The target was thiamine diphosphokinase from Streptococcus.

Target sequence: MAIKEVLERWPQAEIRIFGAFGGRLDHHLASVFLPSDPEIAPFMSQLYLMDKQNYLCYRPAGHHTILPIAGYTYVAFMPVEGASIQIEGAKYPLNQTNYFKKAIYGSNEFINQPITLTIDRGYALIVYSKDGK

Starting minibinder: SPMIEIPPNKGYTEEQIEKIAEEYKDHFPNEEAKEFFKEALREGHRVALYGRIVLQVPPPGDEDAAANN

Predicted complex (target, then binder):
Amino acid sequence: MAIKEVLERWPQAEIRIFGAFGGRLDHHLASVFLPSDPEIAPFMSQLYLMDKQNYLCYRPAGHHTILPIAGYTYVAFMPVEGASIQIEGAKYPLNQTNYFKKAIYGSNEFINQPITLTIDRGYALIVYSKDGK
Amino acid sequence: SPMIEIPPNKGYTEEQIEKIAEEYKDHFPNEEAKEFFKEALREGHRVALYGRIVLQVPPPGDEDAAANN
């Protein structure tokens, strides 16, 4: 609701959202999957959900260059809406020969180069994270 | 719940920012969200509160969202 109101008023706004990861799990999941709402989907690359350890953003179907963000050690890629993804240039690449290995969907890392992410449909979550030590 | 908007103002002093954050303290799920809120005010961004969610939006008429060279 509030996000739709902001986008109606400022349709090109980049929106950074804090506090979406607290409380009930069903509220967390609703926030994480915001781009599944067809009114929000066109704006998914403008949305960022953040807390101290996590930086979540979104990419629709297509070919994307994913850059490291200073201070974040890990990156994870989660396909949504039946998406299949290909990951190139990461510590743990994902292609047709290793698809469905669980370790590949999370705890990936940059190796001093950009990651190429290919998404065939729907969208993907991109989660940058760091240890809270 | 209604959305509460805090006007952008690059001239907020630290005392003003602390006072605003205290006024809306019940909207922060944790200290991290409060610190995010205060930093967004320091940077002159528009900030909105909705329940326990903090939104940071560029000021009206701001072209900062466009990529700079």

All structures here were computed, and the binding changes reflect how a predictive model rated each variant's interface, not measurements.

The first mutant changed the binder's tyrosine 50 to histidine. From the second strand, the tyrosine had packed against target Ala2. The mutant ranked lower, and the starting sequence remained the working design. No reliable pose emerged, but the smaller, more polar ring may have covered the alanine less well.

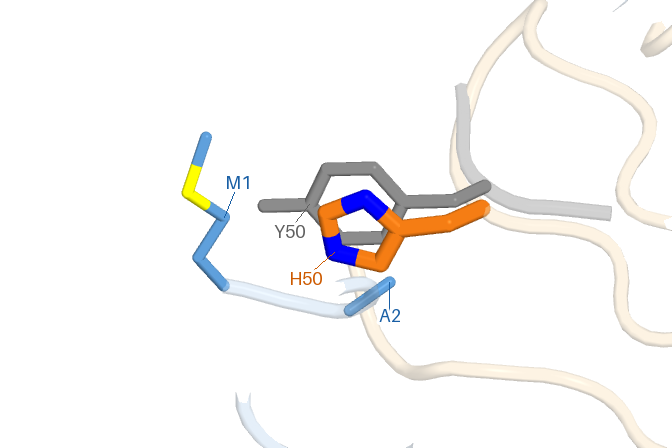
Tyrosine 50 to histidine near target Met1 and Ala2, with the old side chain in gray, the new in orange and target residues in blue. Dashes in these pictures mark polar contacts in a single prediction; the text goes by what most predictions agree on, which may be fewer bonds.

Next came two binder swaps, isoleucine 4 to valine and isoleucine 53 to glycine. Ile4 had no consistent target contact, while Ile53, in the third strand, grazed target Ile17, Phe18 and Gly19. The calculation disfavored the pair and left the pose uncertain. Glycine could have loosened the strand, though neither swap was tested alone.

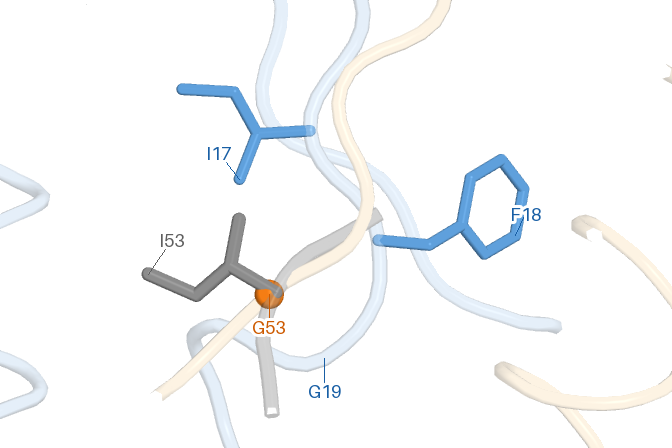
Isoleucine 53 to glycine, beside target Ile17, Phe18 and Gly19.

Another mutant combined lysine 19 to alanine with glutamine 56 to methionine. Lys19, in the binder's first helix, had no lasting target contact; Gln56 packed against target Arg16 and hydrogen-bonded to it, backbone to backbone. The pair was predicted to be neutral and was not adopted. Methionine kept both interactions, suggesting that another long, flexible side chain could serve here.

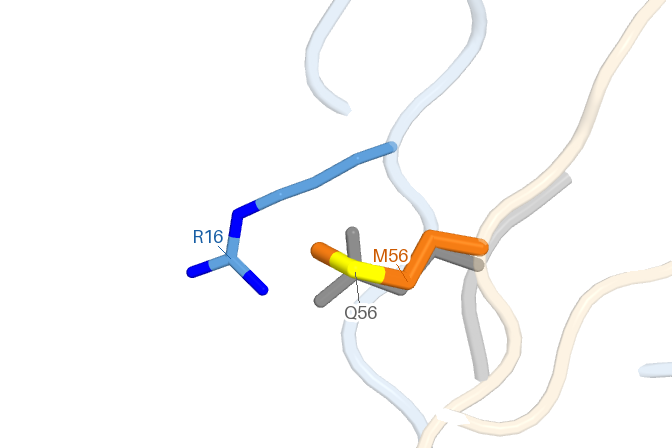
Glutamine 56 to methionine, with target Arg16.

Glutamate 32 to arginine was then paired with valine 57 to alanine. Glu32, in the binder's second helix, lay against target Lys52 and hydrogen-bonded to its backbone, while Val57 packed against target Val6. This mutant ranked lower and could not be placed with confidence. A positive charge beside the lysine or the loss of nonpolar bulk could each have been responsible.

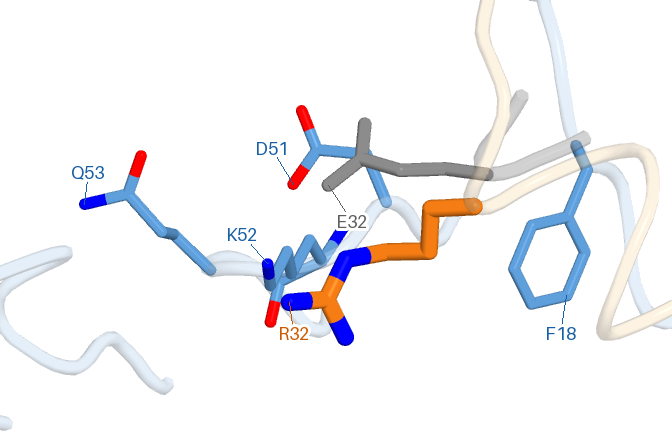
Glutamate 32 to arginine, laid onto the earlier pose near target Phe18, Asp51, Lys52 and Gln53.

The following swaps were methionine 3 to histidine and valine 54 to phenylalanine. The binder's Met3 rested on target Ala2, Glu5 and Val6, and its Val54 shared a backbone hydrogen bond with target Phe18. The ranking stayed about level, and the working design was unchanged.

The pose, however, shifted. His3 made no consistent contact, while Phe54 packed against target Arg16 and Phe18 and bonded to the backbone of Arg16 instead. Binder Phe28 and Pro29 also reached Phe18, but binder Glu5 lost its salt bridge to target Arg9, and Glu32 left Lys52. Gains and losses apparently balanced.

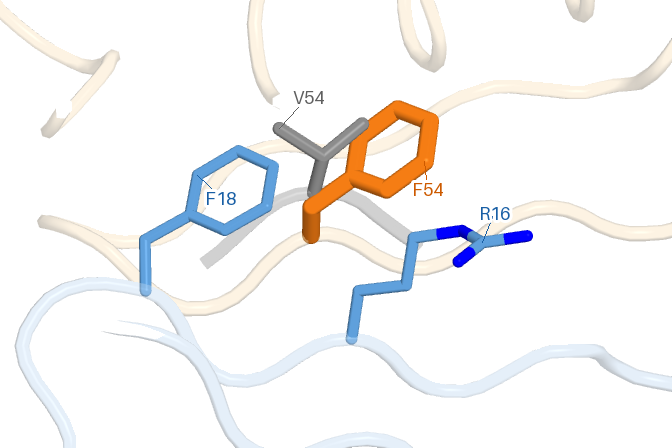
Valine 54 to phenylalanine near target Arg16 and Phe18, with the old binder laid onto the new pose.

A single swap took valine 54 to arginine, again at the binder residue paired with the backbone of target Phe18. It was predicted to be deleterious, with no dependable pose. A charged side chain probably suited this largely nonpolar stretch of the target poorly.

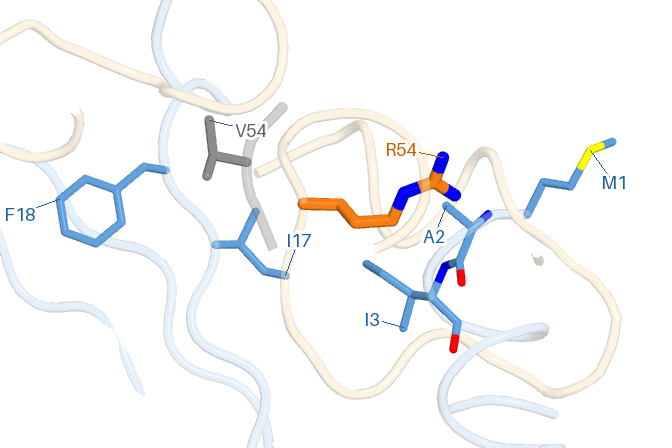
Valine 54 to arginine, laid onto the earlier pose near target Ala2, Ile3, Ile17 and Phe18.

In the binder's first strand, the next swap was glutamate 5 to glutamine. The glutamate formed a salt bridge with target Arg9 but also sat near the like charge of the target's own Glu5. The calculation disfavored the mutant and settled on no clear pose. Removing the charge presumably cost more in attraction than it saved in repulsion.

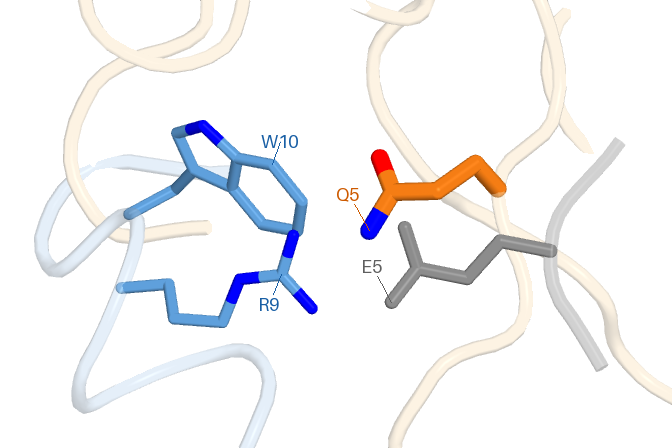
Glutamate 5 to glutamine, laid onto the earlier pose beside target Arg9 and Trp10.

Changing glutamate 5 to lysine reversed that binder charge, near target Arg9 and Glu5. This too ranked lower, and its placement was uncertain. Lysine might have attracted the target's glutamate, but the two results together suggested that pairing with the arginine mattered more.

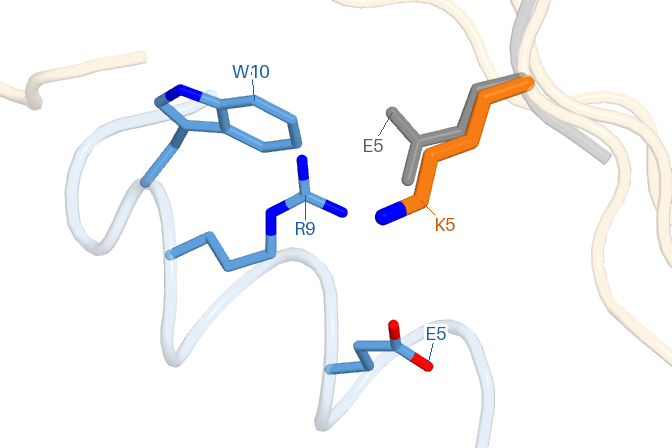
Glutamate 5 to lysine, laid onto the earlier pose near target Glu5, Arg9 and Trp10.

Glutamate 32 to tyrosine and valine 57 to phenylalanine put aromatic rings at the binder positions that touched target Lys52 and Val6, respectively. The combination was predicted to be damaging and gave no trustworthy pose. Losing the acid near the lysine or crowding the strand could have explained it, but the effects could not be separated.

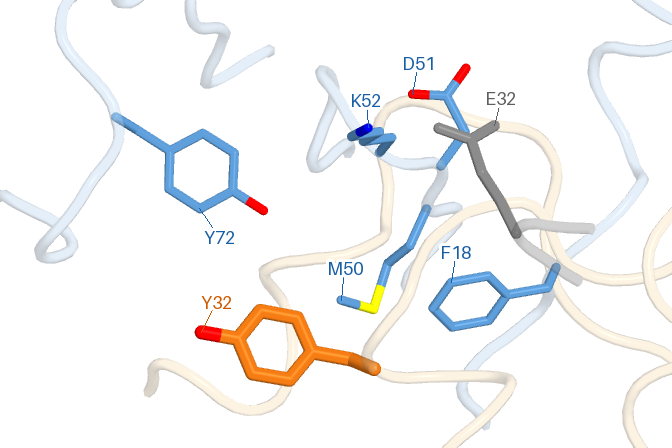
Glutamate 32 to tyrosine, laid onto the earlier pose near target Phe18, Met50, Lys52 and Tyr72.

Then came alanine 48 to leucine, in the binder's second strand, where the alanine had made no regular contact with the target. The mutant ranked far higher and became the working design. Leucine lightly touched target Val6 and Trp10, and binder Glu32 exchanged its hydrogen bond to the Lys52 backbone for a salt bridge with that residue. The new contacts were modest for so large a gain, but leucine may have filled space beside the target's helix and steadied the interface.

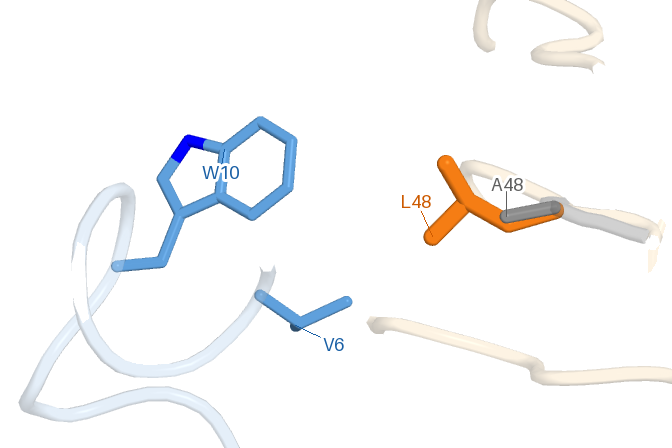
Alanine 48 to leucine, with target Val6 and Trp10.

On that background, a binder loop received histidine 45 to tryptophan. The histidine had only brushed target Arg16. The calculation strongly disfavored the swap. Tryptophan did pack against Arg16, and binder Val57 reached target Trp10, but Glu32 lost its salt bridge and binder Leu55 lost contact with target Ile15. The large ring seemed to gain its contact at the expense of the fit elsewhere.

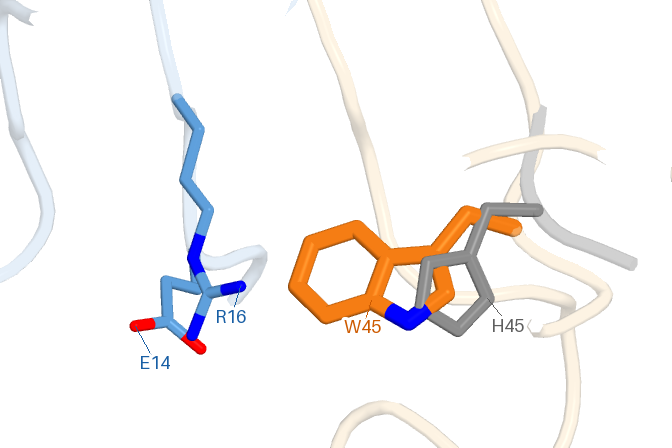
Histidine 45 to tryptophan, near target Glu14 and Arg16.

The next mutant carried leucine 48 to methionine and valine 57 to aspartate. Both binder residues had made light contacts, Leu48 with target Val6 and Trp10, and Val57 with Val6, Ala13 and Glu14. It ranked far lower, without a reliable pose. An acid between nonpolar residues and a glutamate was a plausible cause, although methionine could have contributed.

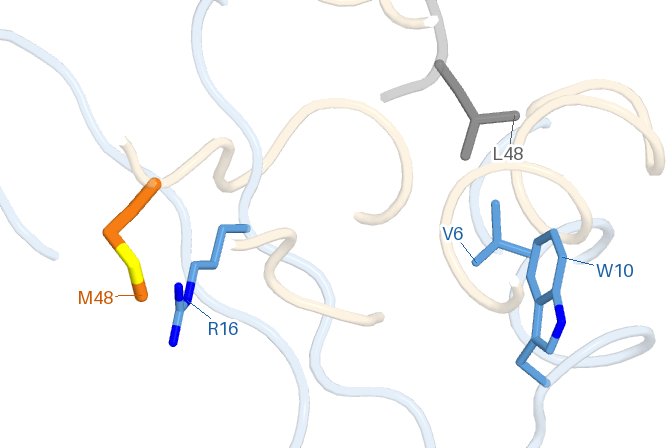
Leucine 48 to methionine, laid onto the earlier pose near target Val6, Trp10 and Arg16.

Leucine 55 to isoleucine was tried together with proline 60 to threonine. The binder's Leu55 packed against target Ile15 and Ile17, while Pro60, in a loop, had no persistent contact. The pair was predicted to be beneficial, and both swaps entered the working design.

Ile55 kept Ile17 but not Ile15, and binder Met3 let go of Ala2. Meanwhile Thr60 skimmed target Trp10, and binder Leu48 and Val57 now packed against that ring. Better burial of the tryptophan may have explained the gain, though neither swap could be credited alone.

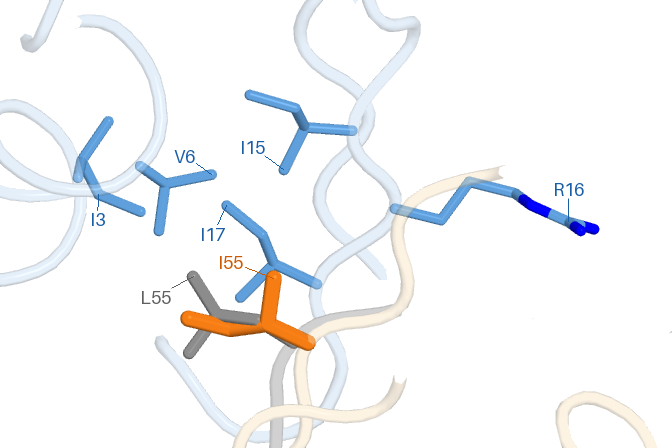
Leucine 55 to isoleucine, among target Ile3, Val6, Ile15, Arg16 and Ile17.

Glutamine 56 to phenylalanine followed. By now the binder's glutamine packed against target Arg16 and made a second hydrogen bond to it, besides the backbone one. The swap was predicted to be highly damaging. Phenylalanine kept the backbone bond and packed against Arg16 and Phe18, but the second bond vanished, binder Phe36 lost Arg16, and Glu32 lost its salt bridge. Since methionine had been tolerated in an earlier pair, the rigid ring was a likelier cause than lost polarity alone.

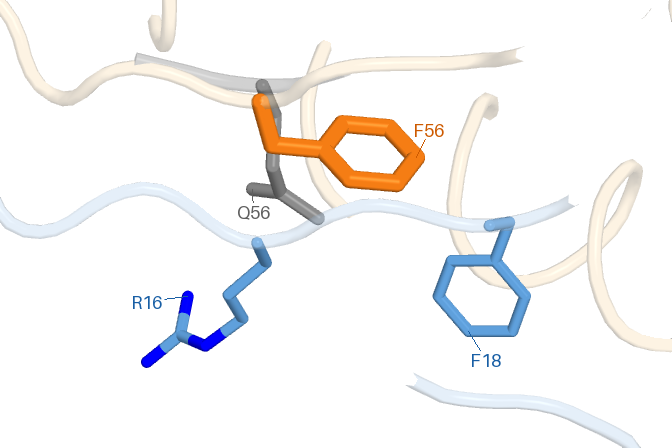
Glutamine 56 to phenylalanine, with target Arg16 and Phe18.

Another mutant changed valine 54 to leucine, at the binder's backbone link to target Phe18. The calculation favored it, and it became the working design. The hydrogen bond remained, and neighboring Ile55 gained packing against target Val6. Leucine added no contact of its own, so it may have helped by subtly reseating the strand.

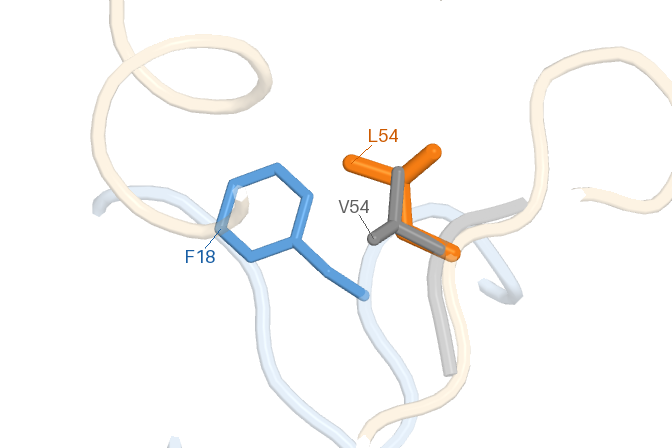
Valine 54 to leucine, beside target Phe18.

In the binder's second helix, the next swap was phenylalanine 36 to leucine. The ring had lain against target Arg16, Phe18 and Met50. This mutant ranked far lower. Leucine kept Phe18 and Met50 but lost Arg16, and the pose shifted: binder Pro29 and Arg52 reached Phe18, while the Glu5 salt bridge and the packing of Glu32 disappeared. The broad aromatic face was probably needed to span all three target residues.

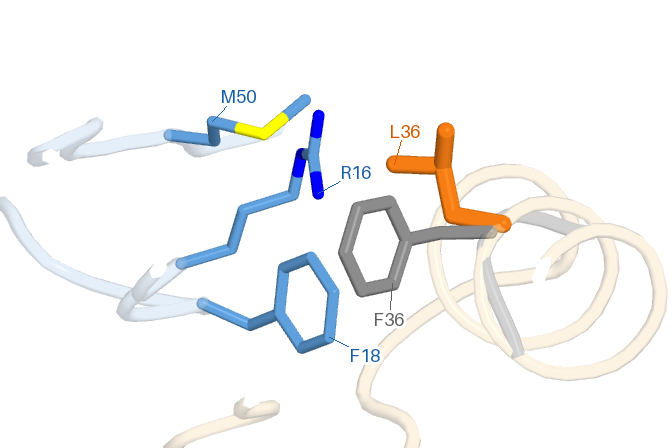
Phenylalanine 36 to leucine near target Arg16, Phe18 and Met50, with the old binder laid onto the new pose.

Leucine 54 to aspartate returned to the binder residue bonded to the backbone of target Phe18. It was predicted to be strongly deleterious, and no convincing pose was found. As with arginine, charge seemed unwelcome here, and aspartate is also a poor strand former.

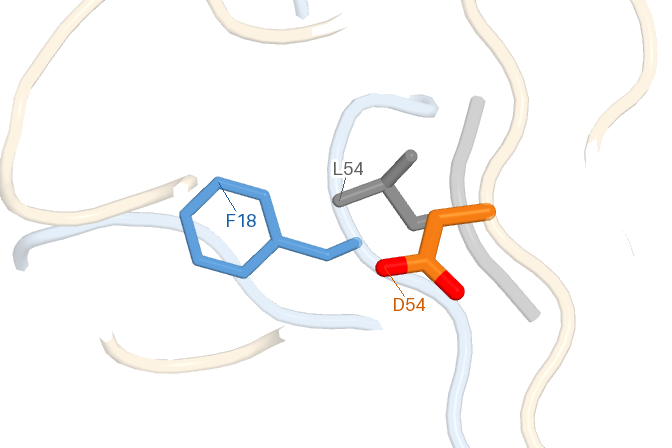
Leucine 54 to aspartate, laid onto the earlier pose beside target Phe18.

Valine 57 to glutamate altered a binder residue that now packed against target Trp10. The calculation heavily disfavored it. Glutamate still touched the tryptophan, but the pose moved, bringing binder Phe28 and Pro29 onto target Phe18, breaking the Glu5 salt bridge and drawing Glu32 off Phe18 and Lys52. The nonpolar patch around Trp10 probably accommodated a charge poorly.

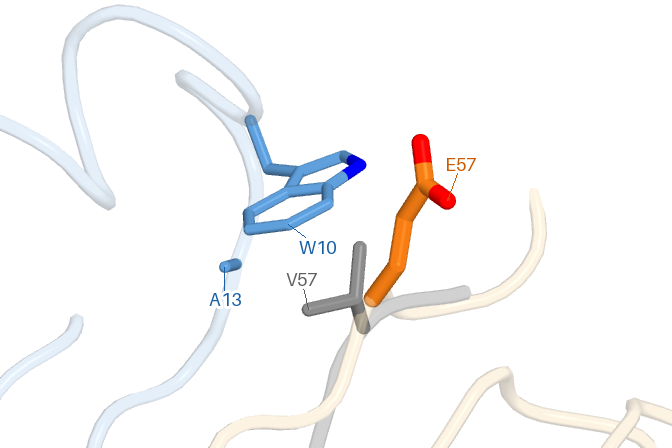
Valine 57 to glutamate near target Trp10 and Ala13, with the old binder laid onto the new pose.

The best design overall thus carried four swaps: alanine 48 to leucine, valine 54 to leucine, leucine 55 to isoleucine and proline 60 to threonine. It ranked far higher than the start, with a confidently predicted interface.

Final sequence: SPMIEIPPNKGYTEEQIEKIAEEYKDHFPNEEAKEFFKEALREGHRVLLYGRILIQVPPTGDEDAAANN

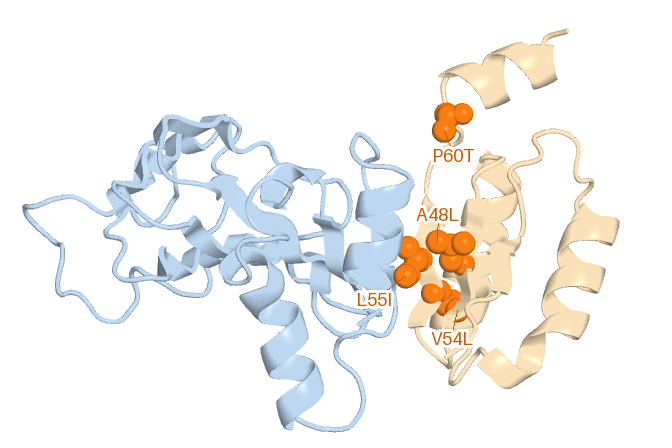
The final complex, with the target in pale blue, the binder in pale orange and the side chains that differ from the start as orange spheres.

Overall, the predictions favored a binder strand whose residues 54 and 56 paired with the backbone of target Phe18 and Arg16. Leucine ranked best at 54, and a flexible side chain such as glutamine suited 56. They also favored aliphatic side chains over target Val6, Trp10 and Ile17, supplied by binder Leu48, Ile55 and Val57.

Around that core, the calculation preferred phenylalanine at binder position 36, against target Arg16, Phe18 and Met50, and tyrosine at 50, against Ala2. Binder glutamates met the target's positive charges: Glu5 with Arg9, Glu32 with Lys52 and Glu43 with Arg16, although only Glu5 was tested on its own.

The changes to avoid, by these predictions, were a charge at binder position 54, an acid at 57, loss of the acid at 5, a smaller side chain at 36, and bulky rings at 45 or 56, where added contact came with the loss of interactions elsewhere.